Mutations in a nanobody designed against an Rrf2 family transcriptional regulator

Target, an Rrf2 family transcriptional regulator from the Patescibacteria group: MSSLFRVSRRCHDGLVFLGLLAERYGSGAFLTVPQAASSSLSGAGYLEQIVGPLREAGMVEARRGPGGGYRLTRDPRTITIGEIVRLLEGPTALVECQAREGCPQKRGCGSRKMWNTLQGRINETLGTMTLAEIA

Starting nanobody, numbered sequentially along the chain: QVQLVESGGGLVQAGGSLRLSCAASGSISSFNIMGWYRQAPGKQRELVAAITRNGVASYADSVKGRFTISRDNAKNTVYLQMNSLKPGDTAVYYCNLNQLPGNRFYSYWGQGTQVTVSS

Folding the sequences together gives this model.
Amino acid sequence: MSSLFRVSRRCHDGLVFLGLLAERYGSGAFLTVPQAASSSLSGAGYLEQIVGPLREAGMVEARRGPGGGYRLTRDPRTITIGEIVRLLEGPTALVECQAREGCPQKRGCGSRKMWNTLQGRINETLGTMTLAEIA
Amino acid sequence: QVQLVESGGGLVQAGGSLRLSCAASGSISSFNIMGWYRQAPGKQRELVAAITRNGVASYADSVKGRFTISRDNAKNTVYLQMNSLKPGDTAVYYCNLNQLPGNRFYSYWGQGTQVTVSS
């Protein structure tokens, strides 16, 4: 069985991680790597693979030393889920023909039009959801 | 590059109202949030209100029920209607746009507009 929508483990775990940061944003507290790993996320090495793109994008900042760790660089009410998904998943496609060049049934493919329309509506919806809503 | 131009600040008596406007121009991506921050003398800048492209608004607790944020996507303009103003609302108000045009967040700020609420 496969679901209609399949989110990567990296994207799911990244959202969980960002939710933990969002919970702490108002206090200014940092989330340490051991704290993130111990909350049923992946191991510390895998967690760093998730954090790298977020830090490079400027969404998450890191501090070394005692009392350090990770925190959000801005209010979670100002971060959309669409931005997070794009950073962690990259471009998404619902069916293979959306992602590939040259659909074998290019002429008259009504199914491709439907999937493109649905993808656009999904992207629009993700752009209206904020990280604050899932924390 | 994005430029933000605020207007609508001024001096008002407590209980009064003001409407701030902020027009955005330049390269604005489909993943953006616009909003308003404020900074009183000696204090850190704080979020007042934010609004998604599709109109979902968020507010600081201190302004809920008194302030309303809205946006006009055709004009790339965000508005802040401020009612029942209090002396504690006195601050420089900054328009803000956050976006992710590629793989890096950019935050853009206006130059600020002063709001002064007298008792």
């Amino acid at each position: 069985m496969s679901s209609l929508f399949r989110v990567s483990r990296r994207c799911h775990d990244g959202l969980v991680f960002l939710g933990l940061l969002a919970e702490r944003y108002g206090s200014g507290a940092f989330l340490t790597v051991p704290q993130a790993a111990s909350s049923s996320l992946s191991g510390a090495g895998y967690l760093e693979q998730i954090v790298g793109p977020l830090r490079e994008a400027g969404m998450v900042e890191a501090r070394r030393g005692p009392g350090g760790g990770y925190r959000l660089t801005r209010d979670p009410r100002t971060i959309t889920i669409g931005e997070i998904v794009r950073l962690l998943e990259g471009p998404t496609a619902l069916v293979e023909c959306q992602a590939r060049e040259g659909c074998p049934q290019k002429r008259g493919c009504g199914s491709r039009k439907m999937w493109n329309t649905l993808q656009g509506r999904i992207n629009e919806t993700l752009g209206t959801m904020t990280l604050a809503e899932i924390a | 590059q994005v430029q933000l131009v605020e207007s609508g600040g001024g001096l008002v008596q407590a209980g009064g109202s003001l409407r701030l406007s902020c027009a955005a121009s330049g390269s604005i991506s489909s993943f953006n949030i616009m909003g308003w921050y404020r900074q009183a003398p000696g204090k850190q800048r704080e979020l007042v209100a934010a609004i998604t492209r599709n109109g979902v608004a968020s507010y600081a607790d201190s302004v809920k029920g008194r302030f309303t944020i809205s946006r006009d996507n055709a004009k790339n303009t965000v508005y802040l209607q401020m009612n029942s103003l209090k002396p504690g609302d006195t601050a420089v108000y900054y328009c803000n746009l956050n976006q992710l045009p590629g793989n890096r967040f950019y935050s853009y700020w206006g130059q600020g507009t002063q709001v002064t609420v007298s008792s």

All structures and binding effects here are computed estimates that await experimental confirmation.

1. L100P, in CDR3, likely made the nanobody a far looser binder than the starting design. Leu100 had packed against the target's Glu83, Arg86 and Leu87, and its backbone had hydrogen-bonded to Arg86. With proline, no reliable pose emerged. Proline is shorter and constrains the backbone, so it may have disrupted both interactions.

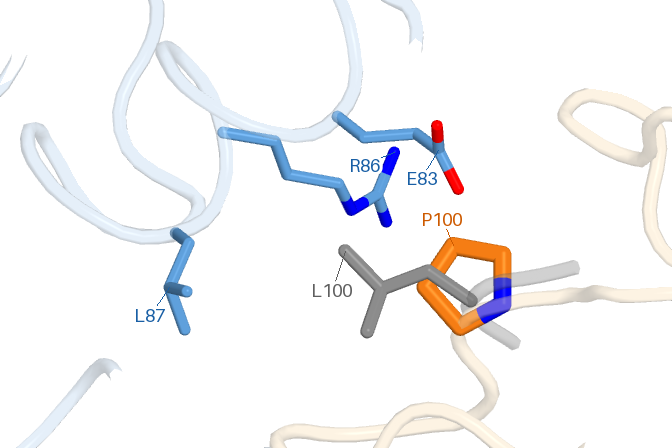
L100P beside the target's Glu83, Arg86 and Leu87, with the old side chain gray, the new one orange and target residues blue. The close-ups each come from a single predicted structure, whose polar contacts are dashed; the discussion ignores those that don't recur across predictions.

2. Computationally, the candidate carrying F31I and I33L in CDR1 bound less favorably than the starting design. Phe31 had rested on the target's Glu83 and Gly127, and Ile33 on its Thr78 and Thr80. Both replacements remained hydrophobic, yet the complex could not be modelled with confidence. Shape may have mattered, but neither mutation could be singled out.

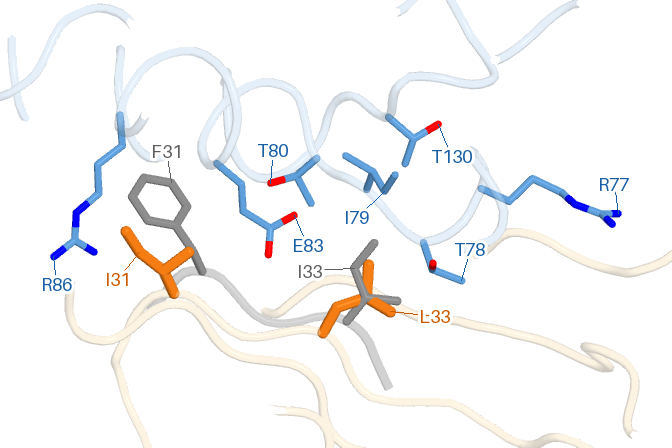
F31I and I33L near the target's Thr78, Thr80, Glu83 and Arg86.

3. The variant with L100K and F105W in CDR3 was predicted to perform far worse than the starting design. Phe105 had lain against the target's Ala57, Met59, Arg74 and Glu83, with a backbone-to-backbone hydrogen bond to Ala57. No dependable pose was found. Lysine near the target's Arg86 could have been repelled, or tryptophan could have been too bulky.

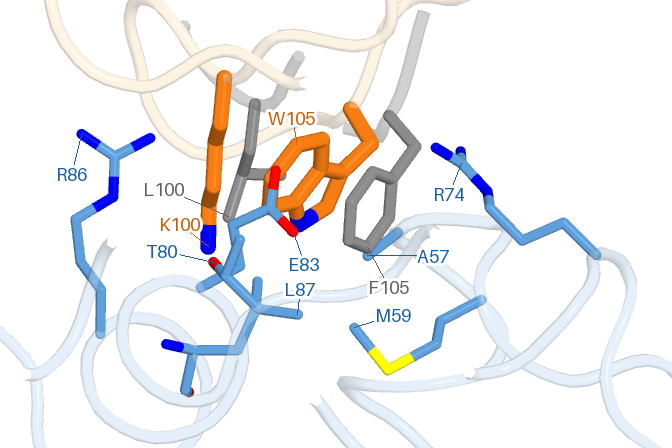
L100K and F105W laid onto the earlier pose, with the target's Ala57, Met59, Arg74, Glu83 and Arg86.

4. I33T in CDR1, with N103R and S107D in CDR3, likely made the binder tighter than the starting design. Thr33 kept the packing on the target's Thr78 but lost that on Thr80, and the binder's Phe31 left the target's Gly127. Arg103, like the asparagine before it, only grazed the target's Glu56, Ala57 and Leu87. Asp107 brought a negative charge to the edge of the target's Arg74, where serine had made no lasting contact. That attraction may have helped, although these faint contacts did not clearly explain the gain. All three mutations were carried forward.

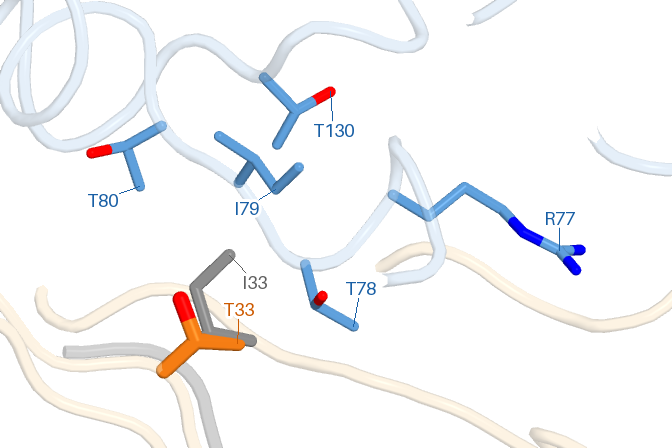
I33T beside the target's Arg77, Thr78 and Thr80.

5. In the computation, the binder carrying F105K and D107E bound much less favorably than the best design so far, candidate 4. Its placement on the target was uncertain. Lysine replaced a ring that had packed on the target's Met59 and Arg74, and may have been repelled by that arginine. Glutamate kept the charge at binder position 107 but lengthened the side chain, with an effect that could not be separated.

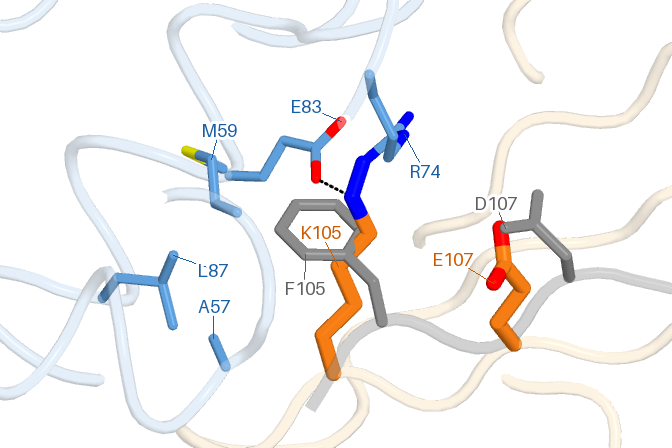
F105K and D107E near the target's Ala57, Met59 and Arg74.

6. The F105T variant was predicted to perform on par with candidate 4. Threonine gave up the ring's packing, but preserved the backbone bond to the target's Ala57 and added a side-chain hydrogen bond to that residue's backbone. The new bond plausibly offset the lost packing, so an aromatic ring appeared dispensable here. Phe105 nevertheless stayed in the design.

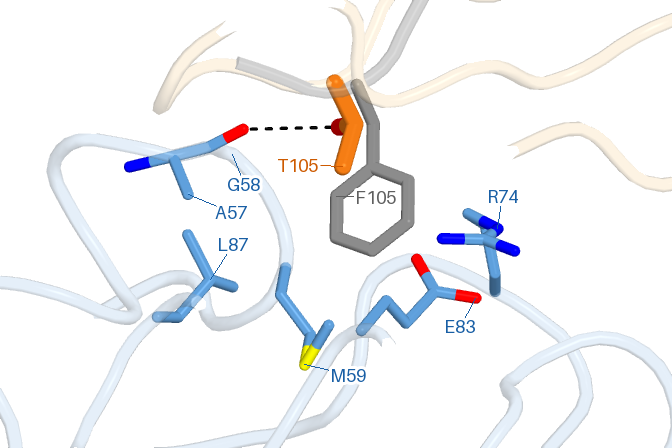
F105T with the target's Ala57, Met59, Arg74 and Glu83.

7. F31V, N54D and L100E together likely made the binder looser than candidate 4. Val31 lost the contact that phenylalanine had been making with the target's Arg86. In CDR2, Asn54 had hydrogen-bonded to the backbone of the target's Glu124 and packed on Thr128, whereas aspartate, which normally cannot donate such a bond, only brushed them. Glu100 exchanged leucine's packing and backbone bond for a salt bridge with the target's Arg86. The binder's Asn32 gained contacts with the target's Glu83 and Arg86, while its Phe105 lost the target's Arg74. The new polar contacts apparently did not repay the losses.

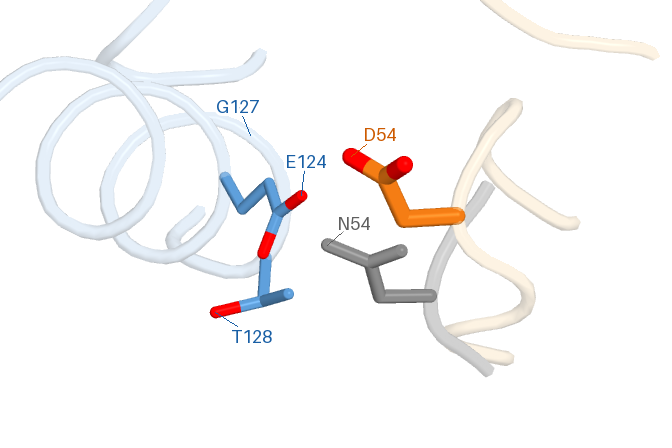
N54D beside the target's Glu124, Gly127 and Thr128.

8. Computationally, the binder carrying N54D, G102T and Y106F compared very unfavorably with candidate 4. No convincing pose was obtained. Aspartate again removed a hydrogen-bond donor near the target's Glu124. In CDR3, Gly102 had lightly touched the target's Arg86, and threonine may have restricted the loop there. Tyr106 had made no persistent contact. The individual contributions remained unresolved.

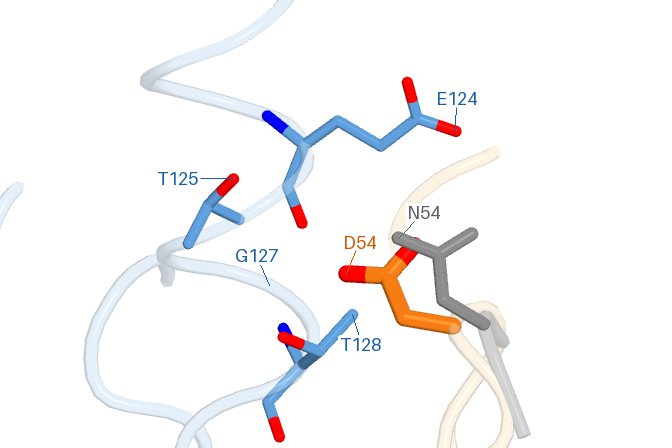
N54D laid onto the earlier pose, near the target's Glu124, Gly127 and Thr128.

9. The V56K variant, altered in CDR2, was predicted to perform better than candidate 4. Lysine retained valine's packing on the target's Thr128 and added a salt bridge with Glu133. Its long aliphatic stem and charged tip probably suited this pairing of a threonine with an acid. The binder's Thr33 and Thr52 also gained hydrogen bonds to the backbone of the target's Thr78 and Gly127, respectively, and its Asn54 settled against that glycine. V56K was carried forward.

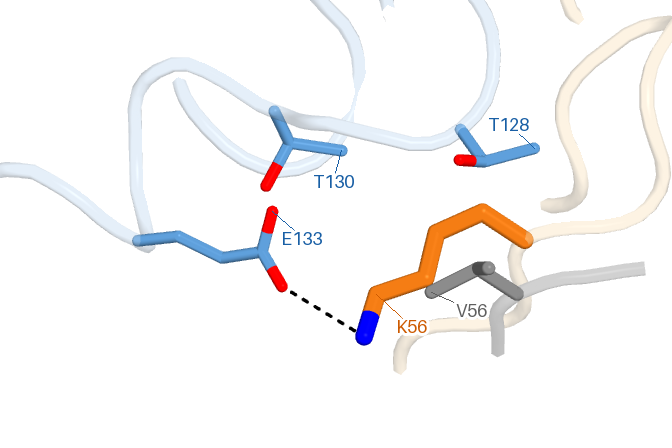
V56K with the target's Thr128, Thr130 and Glu133.

10. N54D, S58K and F105S likely made the binder far looser than the best design so far, now candidate 9. The complex had no well-defined pose. Asn54 had packed on the target's Gly127 and Thr128, and Ser58 on its Arg77, where lysine would bring like charges together. Serine also removed the ring at binder position 105, but threonine had been tolerated there, so that loss need not have been the cause.

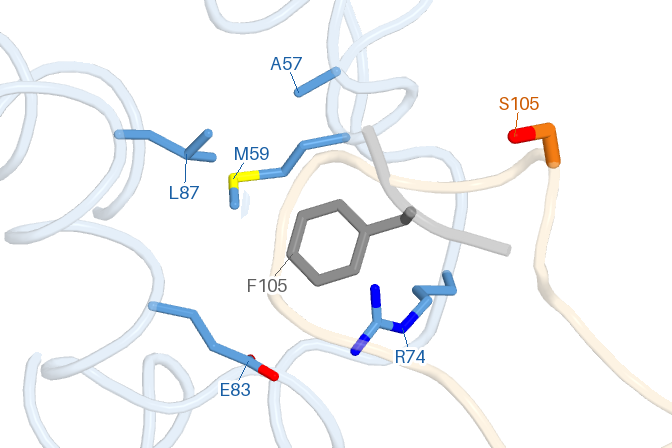
F105S laid onto the earlier pose, with the target's Ala57, Met59 and Arg74.

11. By computation, the binder carrying K56E, Y59D and F105E bound far less favorably than candidate 9. It could not be placed reliably. Glu56 reversed the binder's charge facing the target's Glu133, and Glu105 put an acid where the ring had touched the target's Glu83. Asp59 replaced a CDR2 tyrosine whose backbone had bonded to the target's Arg77. Repulsion was a plausible cause, though it could not be assigned from this candidate alone.

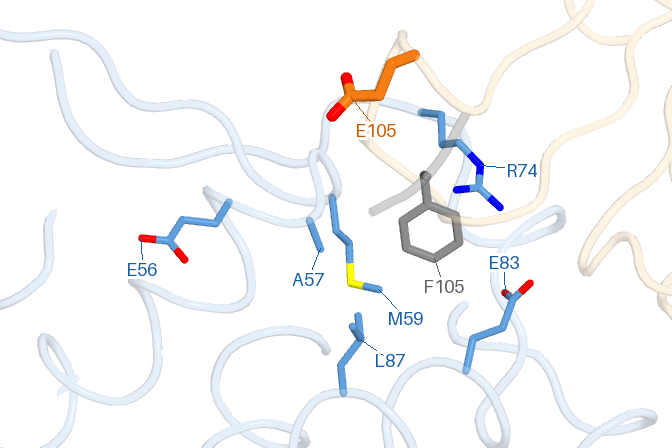
F105E laid onto the earlier pose, near the target's Ala57, Met59, Arg74 and Glu83.

12. The variant with A50K, N54L and N98M was expected to perform far worse than candidate 9. Again the pose was uncertain. Ala50, in CDR2, had just reached the target's Arg77 and Thr78, where lysine may have added crowding and repulsion. Leucine replaced the polar Asn54 beside the target's Gly127, and methionine removed the CDR3 amide that had hydrogen-bonded to the target's Arg74. Any of these could have contributed.

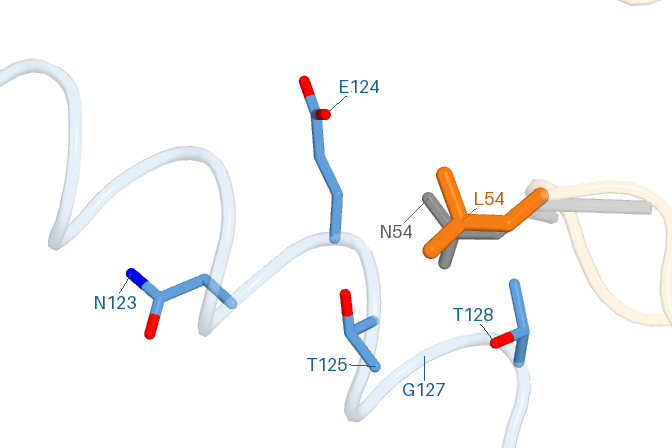
N54L laid onto the earlier pose, beside the target's Glu124, Gly127 and Thr128.

13. Y59V, N98V and L100H likely made the binder much looser than candidate 9. Val59 lost the backbone bond to the target's Arg77. Val98 still packed on the target's Arg74 but could not reproduce asparagine's hydrogen bond. His100 bonded to the target's Arg86 through its side chain, but lost leucine's backbone bond and its packing on the target's Glu83 and Leu87. The decline probably reflected some combination of these losses.

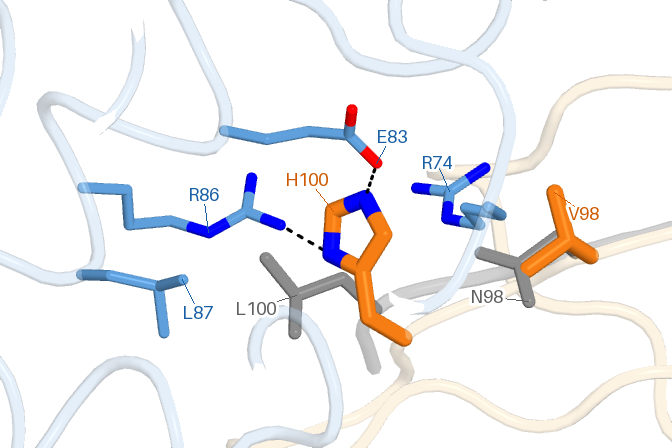
N98V and L100H with the target's Arg74, Glu83, Arg86 and Leu87.

14. Computationally, the binder carrying K56E alone bound far less favorably than candidate 9. Glutamate still packed on the target's Thr128, but the salt bridge with the target's Glu133 gave way to two neighboring negative charges. With lysine favored over both valine and glutamate, charge appeared decisive at this position. This mutation might also have sufficed to explain candidate 11.

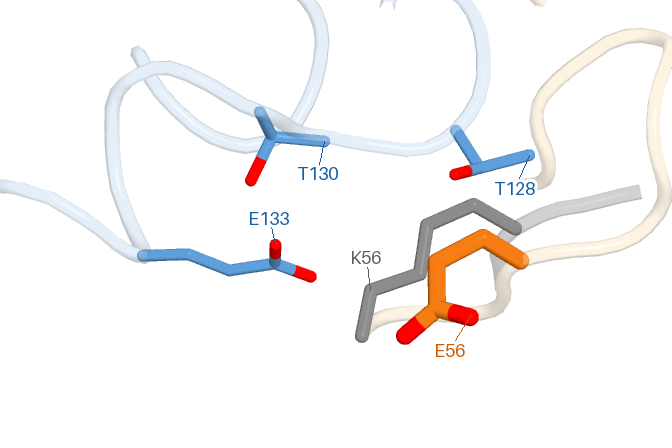
K56E with the target's Thr128, Thr130 and Glu133.

15. The variant with K56V, L100G and R103S was predicted to perform far worse than candidate 9. No trustworthy pose emerged. The mutations removed the salt bridge to the target's Glu133, the leucine packed on its Glu83 and Leu87, and the arginine that by then hydrogen-bonded to the backbone of that Leu87. Because earlier designs had docked with Val56, the CDR3 mutations probably contributed.

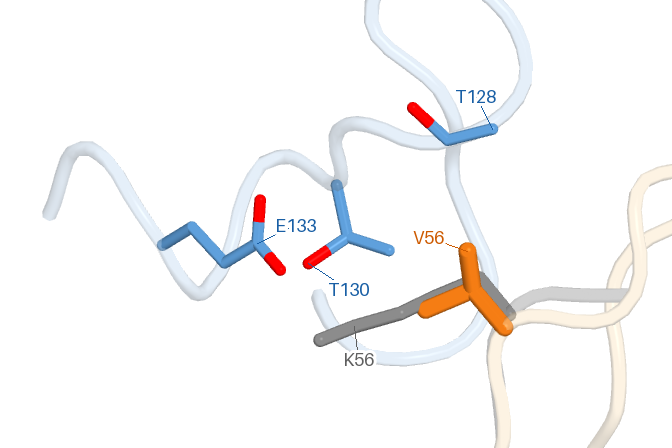
K56V beside the target's Thr128, Thr130 and Glu133.

16. F31N in CDR1 and R53Y in CDR2 likely made the binder tighter than candidate 9. Asn31 gave up phenylalanine's packing on the target's Arg86 and only skimmed Glu83. Neither arginine nor tyrosine at binder position 53 made a steady contact, although the adjacent Asn54 gained packing on the target's Glu124. The contacts did not account well for the improvement, and neither mutation could be credited alone. Both were kept.

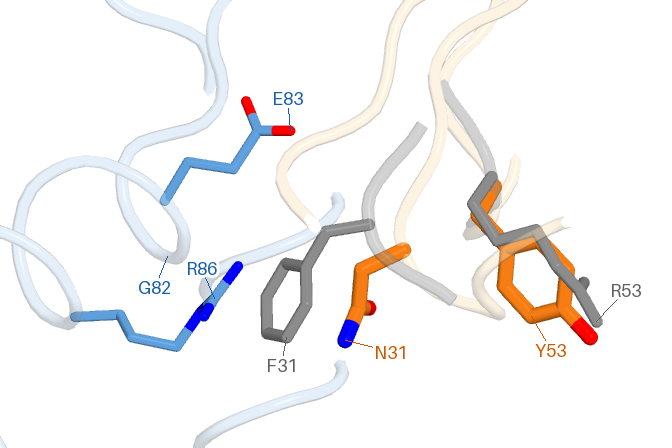
F31N and R53Y near the target's Gly82, Glu83 and Arg86.

Candidate 16 was the best design overall, combining F31N, I33T, R53Y, V56K, N103R and S107D. It had a confidently modelled interface and was predicted to bind far better than the starting nanobody.

Final sequence: QVQLVESGGGLVQAGGSLRLSCAASGSISSNNTMGWYRQAPGKQRELVAAITYNGKASYADSVKGRFTISRDNAKNTVYLQMNSLKPGDTAVYYCNLNQLPGRRFYDYWGQGTQVTVSS

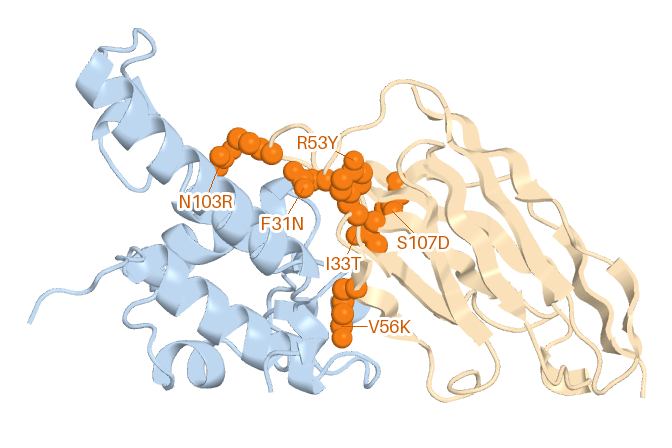
The final complex, with the target pale blue, the binder pale orange and the side chains that differ from the start shown as orange spheres.

In CDR2, the predictions most clearly favored a long, positive side chain at binder position 56, lying on the target's Thr128 and pairing with Glu133. They also favored keeping the neutral, polar Asn54 against the target's Glu124 and Gly127, although it was only replaced alongside other mutations. The target's Arg77 and Thr78 were held by the binder's Thr33, Ser58, the Tyr59 backbone and the framework residue Leu47.

In CDR3, the predictions favored leucine at position 100, against the target's Glu83 and Arg86. Position 105 accepted phenylalanine or threonine, both of which maintained the backbone bond to the target's Ala57. The binder's Gly102 and Arg104 bonded to the target's Arg86 and Glu56, respectively, and its Asp107 formed a salt bridge with the target's Arg74. The clearest choices to avoid were an acid at binder position 56 and proline at 100. On weaker evidence from combined mutations, the predictions also disfavored charged residues at 105, lysine near the target's Arg77, and loss of the hydrogen bond from the binder's Asn98.